Side-chain replacements in an antibody Fv designed against ssr1258

The target was the bacterial UPF0150 protein ssr1258: MNKQEFYVLIERDEDGIYIGEVPQLKACYSQGETIDELMQNIREVIELCLEEIELESTSEFIGIQKVVV

The starting design, numbered sequentially along each chain, was: VH: EVQLVQSGAEVKKPGESLKISCKASGYTFTSHLMGWVRQMPGKGLEWMGIINPKRDVIRYSPSFQGQVTISADKSISTAYLQWSSLKASDTAMYYCARVEIEHRALDYWGQGTLVTVSS VL: DIQMTQSPSSLSASVGDRVTITCQASQDIRKNLNWYQQKPGKAPKLLIYDASSLFTGVPSRFSGSGSGTDFTLTISSLQPEDIATYYCQQGFQLTQFTFGQGTKVEIK

The two are predicted to dock like this:
């Protein structure tokens, strides 16, 4: 099987904690005091949340685009 | 019907090894995560760690890293908790619990395994 | 890690009373708060998930509310079979679940 790529949507809360969410996976989110810590933590959560790669996949995730109005 | 049946009570001496089991039935074992919870006598619930039995991915609570081993045998729908060398402070009730990933809740629990470690 | 503080540690109430137990998280956990009931000598059972949703088979006298850091479990009319210790648990951090210290409920 090929490697899978995941996107992490990152926000910073009022206390300065970074919160990351992976839109491609159900209930896949974590936090860290730094972006580096968040990325380490979210990788572990991804590994726990991964389902069988052979399962029928949903739509392909292409990316995230910012729009200014 | 989801059921988690744990191995029976154990009486051990310090320094002995132990492996307790949690056999799942009533669902596809690899479709959910499995967690372990300790309850020391008269105390509250403590999270120990979690396993994804499909992928053999294991994560421990920091307090239990290096203290226990979590594993699973998906061919017999069974999760395990193991000590290489028991201490008197390991005396407790140990529960397995199924983790429902969407709500991150422990929706079904085993009946518990009492481990007593004394000289 | 995320600390969960329950209040009170214990309470004693009469059959039919409304009982309220609170749980406070050390940080915003959205609605990722679950409640468990542990009767003496038994394994815990899930009561409430996502702060307010009743798990299968749980009597309707149990309800949950809250979001963010402050959560409440309510028993609208206490029954003798509700004697138990109640625990909250945050699910916000999957690899490091934490439980409140427990609230012991007894009948007067």
């Amino acid at each position: 099987m090929n490697k899978q790529e995941f996107y992490v949507l990152i926000e910073r809360d009022e206390d300065g904690i970074y919160i990351g969410e992976v839109p491609q996976l159900k209930a896949c989110y974590s936090q860290g005091e730094t972006i580096d810590e968040l990325m380490q933590n979210i990788r572990e959560v991804i590994e726990l949340c991964l389902e069988e790669i052979e399962l029928e996949s949903t739509s392909e995730f292409i990316g995230i685009q910012k729009v200014v109005v | 019907e989801v059921q988690l049946v744990q191995s029976g009570a154990e009486v051990k001496k310090p320094g002995e090894s132990l492996k307790i089991s949690c056999k799942a039935s009533g669902y596809t074992f690899t479709s959910h995560l499995m967690g372990w919870v300790r309850q020391m006598p008269g105390k509250g619930l403590e999270w120990m760690g979690i396993i994804n039995p499909k992928r053999d991915v294991i994560r421990y609570s920091p307090s239990f890293q290096g203290q226990v081993t979590i594993s699973a045998d998906k061919s017999i729908s069974t999760a395990y908790l193991q000590w290489s060398s028991l201490k008197a402070s390991d005396t407790a009730m140990y529960y397995c619990a199924r983790v429902e990933i969407e709500h991150r809740a422990l929706d079904y629990w085993g009946q518990g395994t009492l481990v007593t470690v004394s000289s | 890690d995320i600390q969960m503080t329950q209040s009170p540690s214990s309470l004693s109430a009469s059959v039919g009373d409304r009982v309220t137990i609170t749980c406070q998280a050390s940080q915003d956990i959205r609605k990722n708060l679950n409640w468990y009931q542990q009767k003496p000598g038994k394994a815990p059972k899930l009561l409430i998930y996502d702060a307010s949703s009743l798990f299968t088979g749980v009597p309707s006298r149990f309800s949950g509310s809250g979001s963010g850091t402050d959560f409440t479990l309510t028993i609208s009319s206490l029954q003798p079979e509700d004697i138990a210790t109640y625990y909250c648990q945050q699910g916000f951090q999957l690899t490091q679940f934490t439980f409140g210290q427990g609230t012991k409920v007894e009948i007067k």

All structures and binding outcomes here were predicted, with no laboratory measurement behind them.

We began with heavy p.Lys54Pro and heavy p.Ile101Arg, and predicted affinity increased. In CDR-H2, proline gave up a salt bridge to target Glu52 and lay against Glu51 and Glu52. In CDR-H3, isoleucine had touched target Cys49, whereas arginine hydrogen-bonded to the Leu48 backbone and reached Glu51. Heavy Thr30 and Asn52 also gained hydrogen bonds. Proline may have steadied its loop, and arginine plausibly suited the acidic surroundings, but their contributions could not be separated. Both entered the parent sequence, the best design so far.

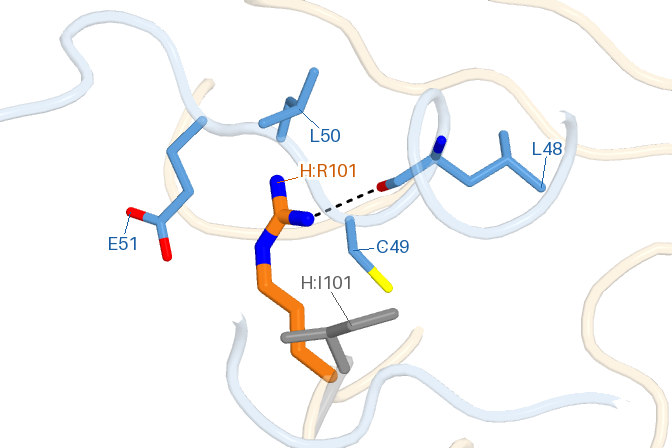
Heavy p.Ile101Arg beside target Leu48, Cys49 and Glu51, with the old side chain gray, the new one orange and target residues blue. Dashes in these pictures mark polar contacts in a single prediction; the text goes by what most predictions agree on, which may be fewer bonds.

Next came light p.Asn32Tyr in CDR-L1, a poorer predicted binder than the parent sequence. Asparagine had hydrogen-bonded to target Tyr29, while the new ring merely rested against it. Aromatic contact apparently did not repay the lost polar bond, so asparagine stayed.

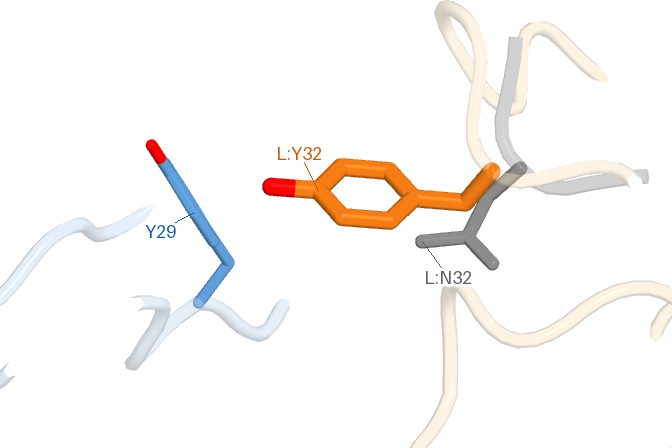
Light p.Asn32Tyr beside target Tyr29.

Heavy p.Pro54Lys, paired with light p.Ser53Thr, scored below the parent sequence. The restored lysine touched only target Glu51, and target Glu52 lost its bonds to heavy Thr30 and Lys74, although heavy Arg101 gained a salt bridge to Glu51. Light position 53 made no lasting contact in either form. That pointed toward the loss of proline as the cause, without isolating it. Neither replacement was kept.

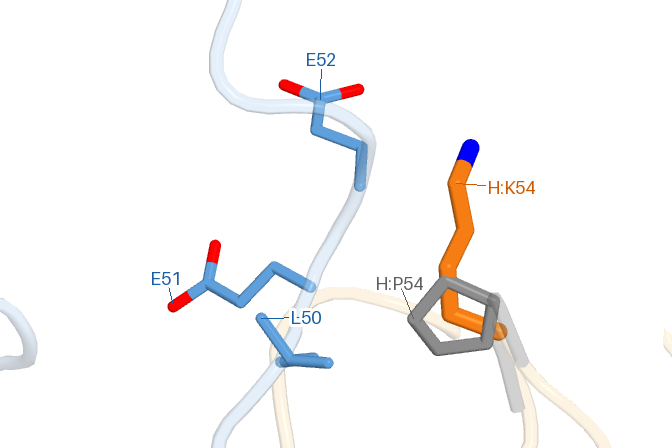
Heavy p.Pro54Lys near target Leu50, Glu51 and Glu52.

With heavy p.Arg104Ser in CDR-H3, predicted affinity decreased sharply. Arginine had lain against target Tyr29 and hydrogen-bonded to the backbone of Ala27 and Tyr29. Serine, presumably too short, held no stable contact, and the bond from light Asn32 to Tyr29 vanished as well. The parent sequence stood.

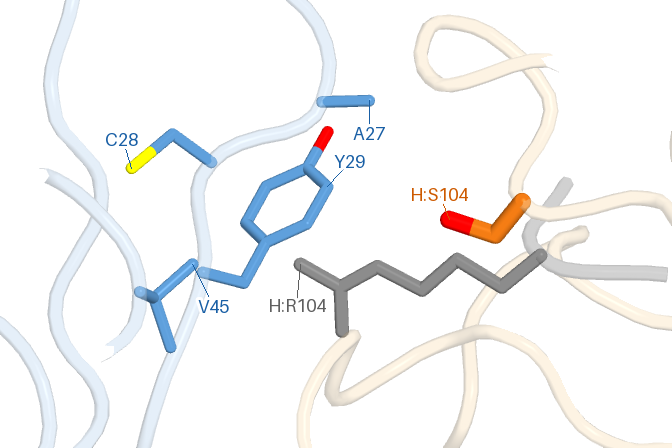
Heavy p.Arg104Ser with target Ala27, Cys28 and Tyr29.

For heavy p.Arg55Tyr in CDR-H2, the predicted effect was negative. Arginine had rested on target Leu50. Tyrosine instead met Lys26 and Cys49, hydrogen-bonding to the Lys26 backbone, but the antibody now sat in a different pose. Those contacts therefore came with a rearranged interface and were no simple addition. Arginine remained.

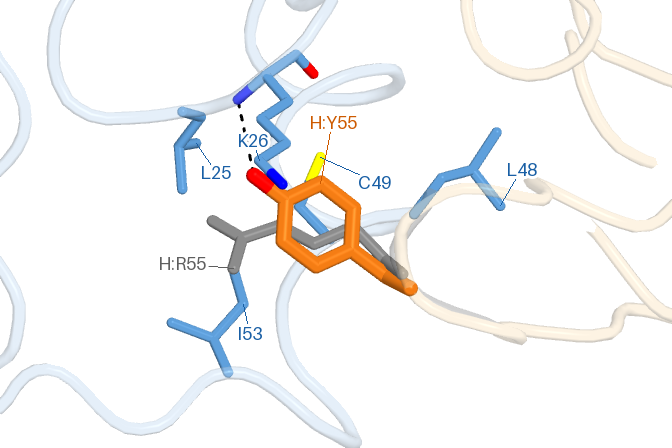
Heavy p.Arg55Tyr near target Lys26 and Cys49, with the old binder superimposed on the new pose.

Heavy p.Arg104Asp was expected to be a much weaker binder. No reliable arrangement of the complex emerged, so there were no new contacts to read. Aspartate is short and negative and cannot donate the hydrogen bonds that arginine had offered the target backbone, which was a likely reason. It was discarded.

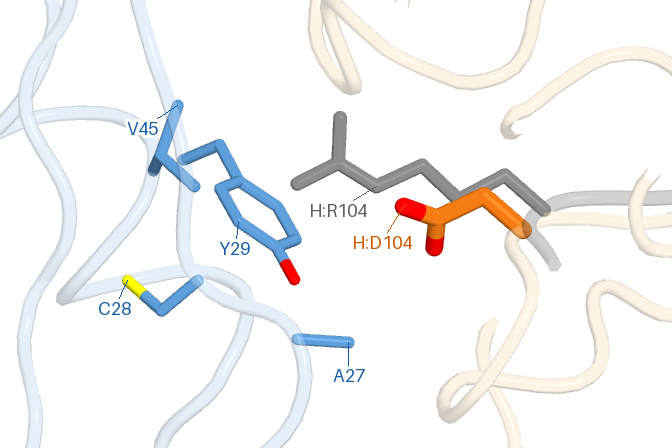
Heavy p.Arg104Asp with target Ala27, Cys28 and Tyr29.

The following step, light p.Gln93Glu in CDR-L3, gave a better predicted binder. Glutamine had found no consistent partner. Glutamate hydrogen-bonded to target Ser30 and Gln31, including the Gln31 backbone, and heavy Arg101 formed a salt bridge with target Glu51. A carboxylate is a strong hydrogen-bond acceptor, and this strand seemed to present suitable donors, even on an acidic target. Glu93 joined the parent sequence.

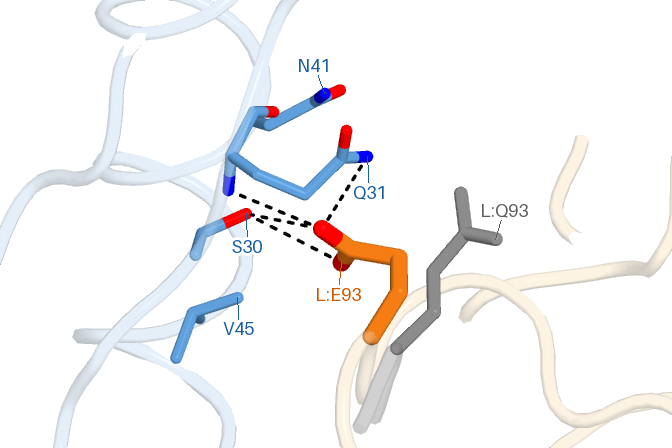
Light p.Gln93Glu beside target Ser30 and Gln31.

One position along, light p.Leu94Met left predicted affinity about unchanged. Methionine covered Val45 and Leu48 on the target helix, just as leucine had. New contacts from heavy Leu33 to target Leu48 and from light Thr95 to target Asn41 brought no clear benefit. Either hydrophobic side chain seemed adequate, and leucine was retained.

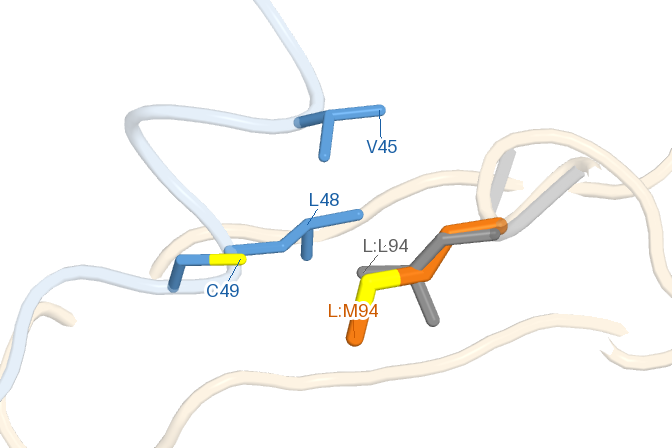
Light p.Leu94Met with target Val45, Leu48 and Cys49.

Heavy p.Arg104Phe scored far below the parent sequence. The ring settled against target Ala27 and Cys49, but could not reproduce arginine's backbone hydrogen bonds and no longer lay on Tyr29. Light Asn32 lost its bond to Tyr29, while light Phe92 and Glu93 lost contacts with target Gln31. Bulk alone apparently could not stand in for arginine, which stayed.

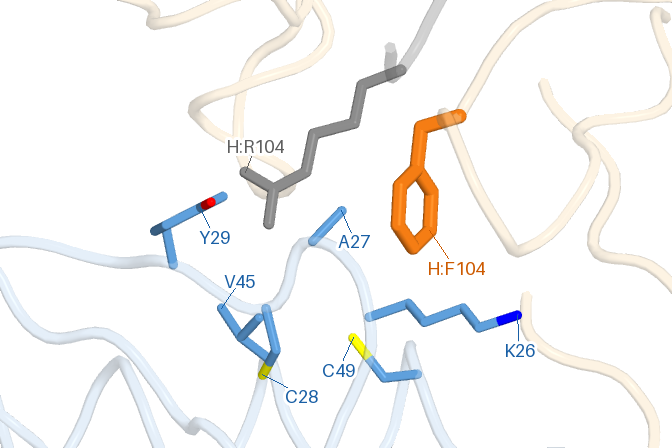
Heavy p.Arg104Phe among target Ala27, Tyr29 and Cys49.

The predicted effect of heavy p.Arg104Val was strongly negative. Valine only grazed target Ala27, and light-chain contacts with Tyr29 and Gln31 again fell away, despite a new salt bridge from light Arg30 to target Glu21. Small polar, acidic, aromatic and branched side chains had now all fared badly here. I took this to mean that the site needed arginine's reach and hydrogen-bond donors, which may also have helped seat the light chain. The parent sequence was unchanged.

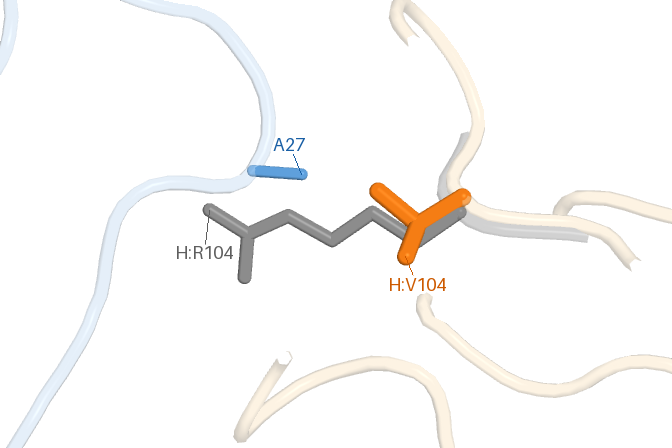
Heavy p.Arg104Val near target Ala27, with the old binder superimposed on the new pose.

With light p.Thr95Lys in CDR-L3, predicted affinity increased. Threonine had only brushed target Asn41, Glu44 and Val45. Lysine lay along Asn41 and Glu44, hydrogen-bonding to the former and forming a salt bridge with the latter. Its length and positive charge probably let it engage this polar face of the helix. Heavy Leu33 also met target Leu48, though that had happened in unimproved variants too. Lys95 was carried into the parent sequence.

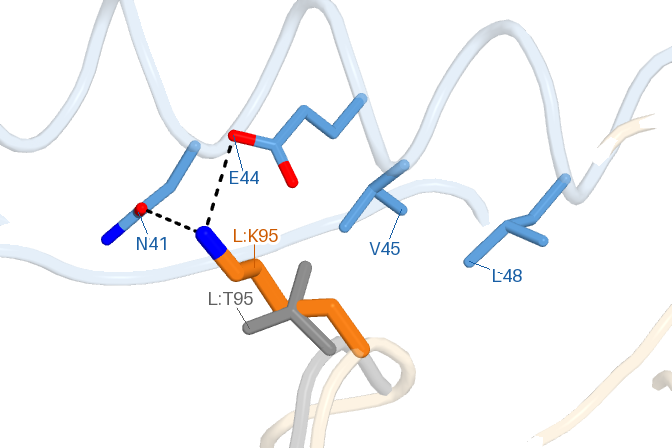
Light p.Thr95Lys beside target Asn41 and Glu44.

Heavy p.Val57Ile together with light p.Glu93Leu made a much poorer predicted binder. In CDR-H2, isoleucine kept valine's contacts with target Glu47 and Leu48. Leucine still touched target Ser30 and Gln31 but could not hydrogen-bond to them. Heavy Arg104 lost its hold on Tyr29, and new salt bridges elsewhere did not compensate. Losing the carboxylate was a plausible cause, given its earlier benefit, but the isoleucine could not be cleared. Both were dropped.

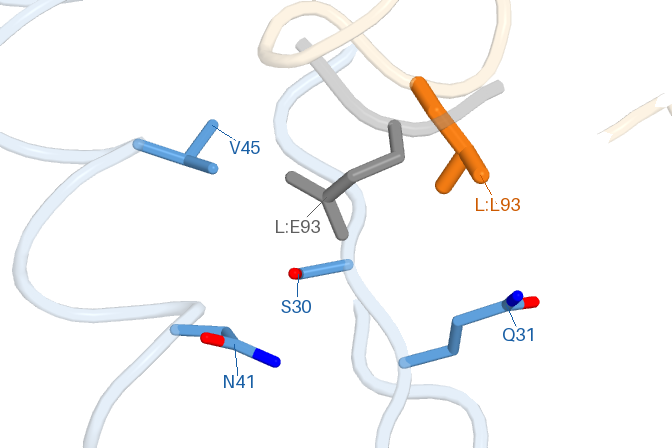
Light p.Glu93Leu beside target Ser30 and Gln31.

Heavy p.Thr28Ser in CDR-H1 scored about level with the parent sequence. Neither side chain engaged the target in any sustained way, so removing a methyl group presumably had little to disturb. Threonine was left in place.

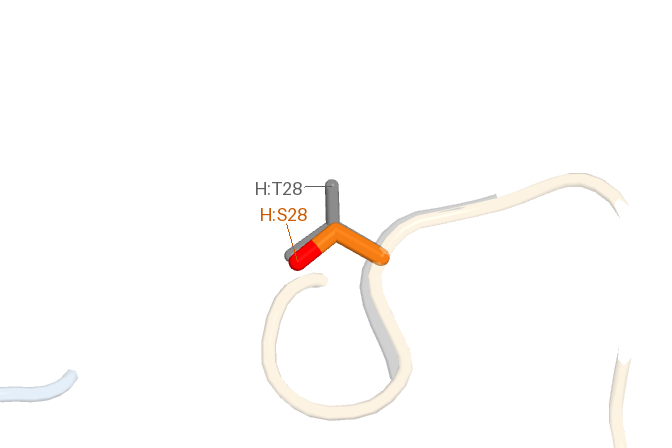
Heavy p.Thr28Ser, with no target residue near enough to be drawn.

When heavy p.Leu33Ile was combined with heavy p.Val57Trp, predicted affinity decreased steeply. In CDR-H1, leucine had sat against target Leu48, which isoleucine scarcely reached. Tryptophan touched the same Glu47 and Leu48 as valine, while heavy Arg55 lost a hydrogen bond to the target's Glu51 backbone. A looser fit at 33, crowding at 57, or both could have been responsible. Neither replacement was adopted.

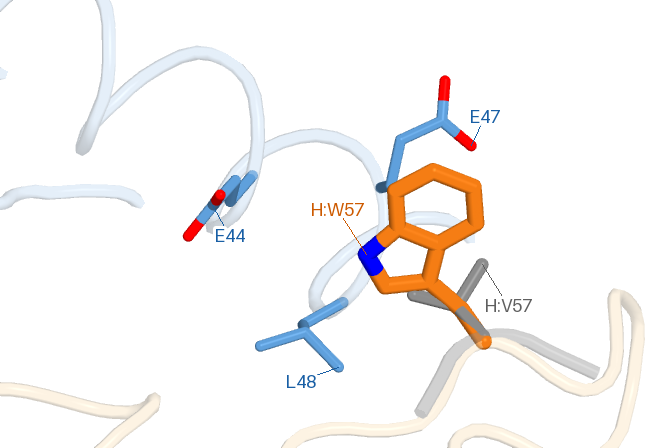
Heavy p.Val57Trp near target Glu44, Glu47 and Leu48.

Heavy p.Leu33Arg was expected to bind far more weakly than the parent sequence. Leucine had supplied a nonpolar contact to target Leu48, and with arginine the complex could not be placed with confidence. A large charged group was probably ill suited to this hydrophobic spot, although no contacts were available to confirm that. Leucine stayed.

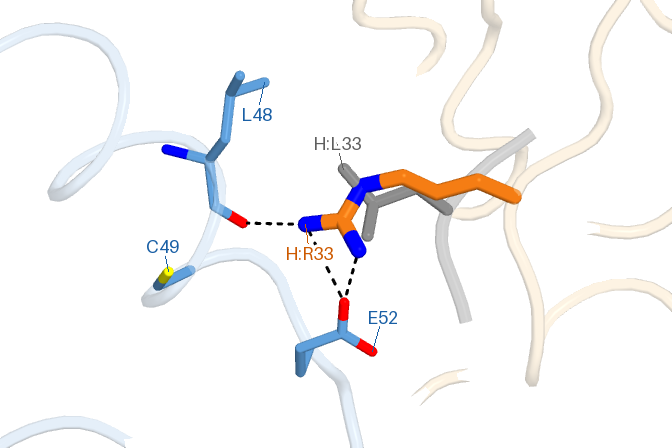
Heavy p.Leu33Arg with target Leu48, Cys49 and Glu52.

The best design overall thus carried heavy p.Lys54Pro and p.Ile101Arg with light p.Gln93Glu and p.Thr95Lys. It was a far better predicted binder than the starting design, although its modelled interface was only moderately certain.

Its sequence was: VH: EVQLVQSGAEVKKPGESLKISCKASGYTFTSHLMGWVRQMPGKGLEWMGIINPPRDVIRYSPSFQGQVTISADKSISTAYLQWSSLKASDTAMYYCARVEREHRALDYWGQGTLVTVSS VL: DIQMTQSPSSLSASVGDRVTITCQASQDIRKNLNWYQQKPGKAPKLLIYDASSLFTGVPSRFSGSGSGTDFTLTISSLQPEDIATYYCQQGFELKQFTFGQGTKVEIK

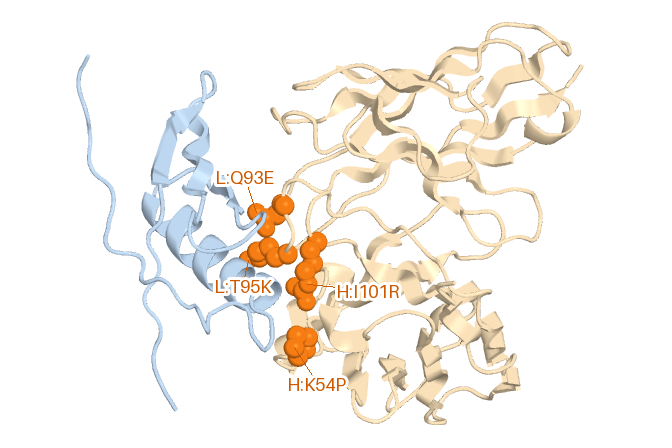
The whole final complex, with the target pale blue, the binder pale orange and side chains that differ from the start as orange spheres.

So what did this target want? The predictions favored arginine at heavy 104, bonding to the target backbone at Ala27 and Tyr29. Along the same strand, they favored hydrogen-bond partners: light Asn32 for Tyr29, and light Glu93 for Ser30 and Gln31. Target Leu48 was surrounded by the aliphatic heavy Leu33, Ile50 and Val57 and by light 94, where leucine and methionine did equally well. The acidic residues nearby suited long, basic side chains, notably light Lys95 at Glu44 and heavy Arg101 at Glu51, the latter introduced only together with Pro54.

The predictions argued against giving up heavy Arg104, putting tyrosine at light 32 or heavy 55, and placing arginine at heavy 33. Larger side chains at heavy 57 and leucine at light 93 also looked unpromising, though they were tried only in pairs. Overall, the models favored a snug nonpolar fit around Leu48, bordered by polar groups that each reached a specific partner.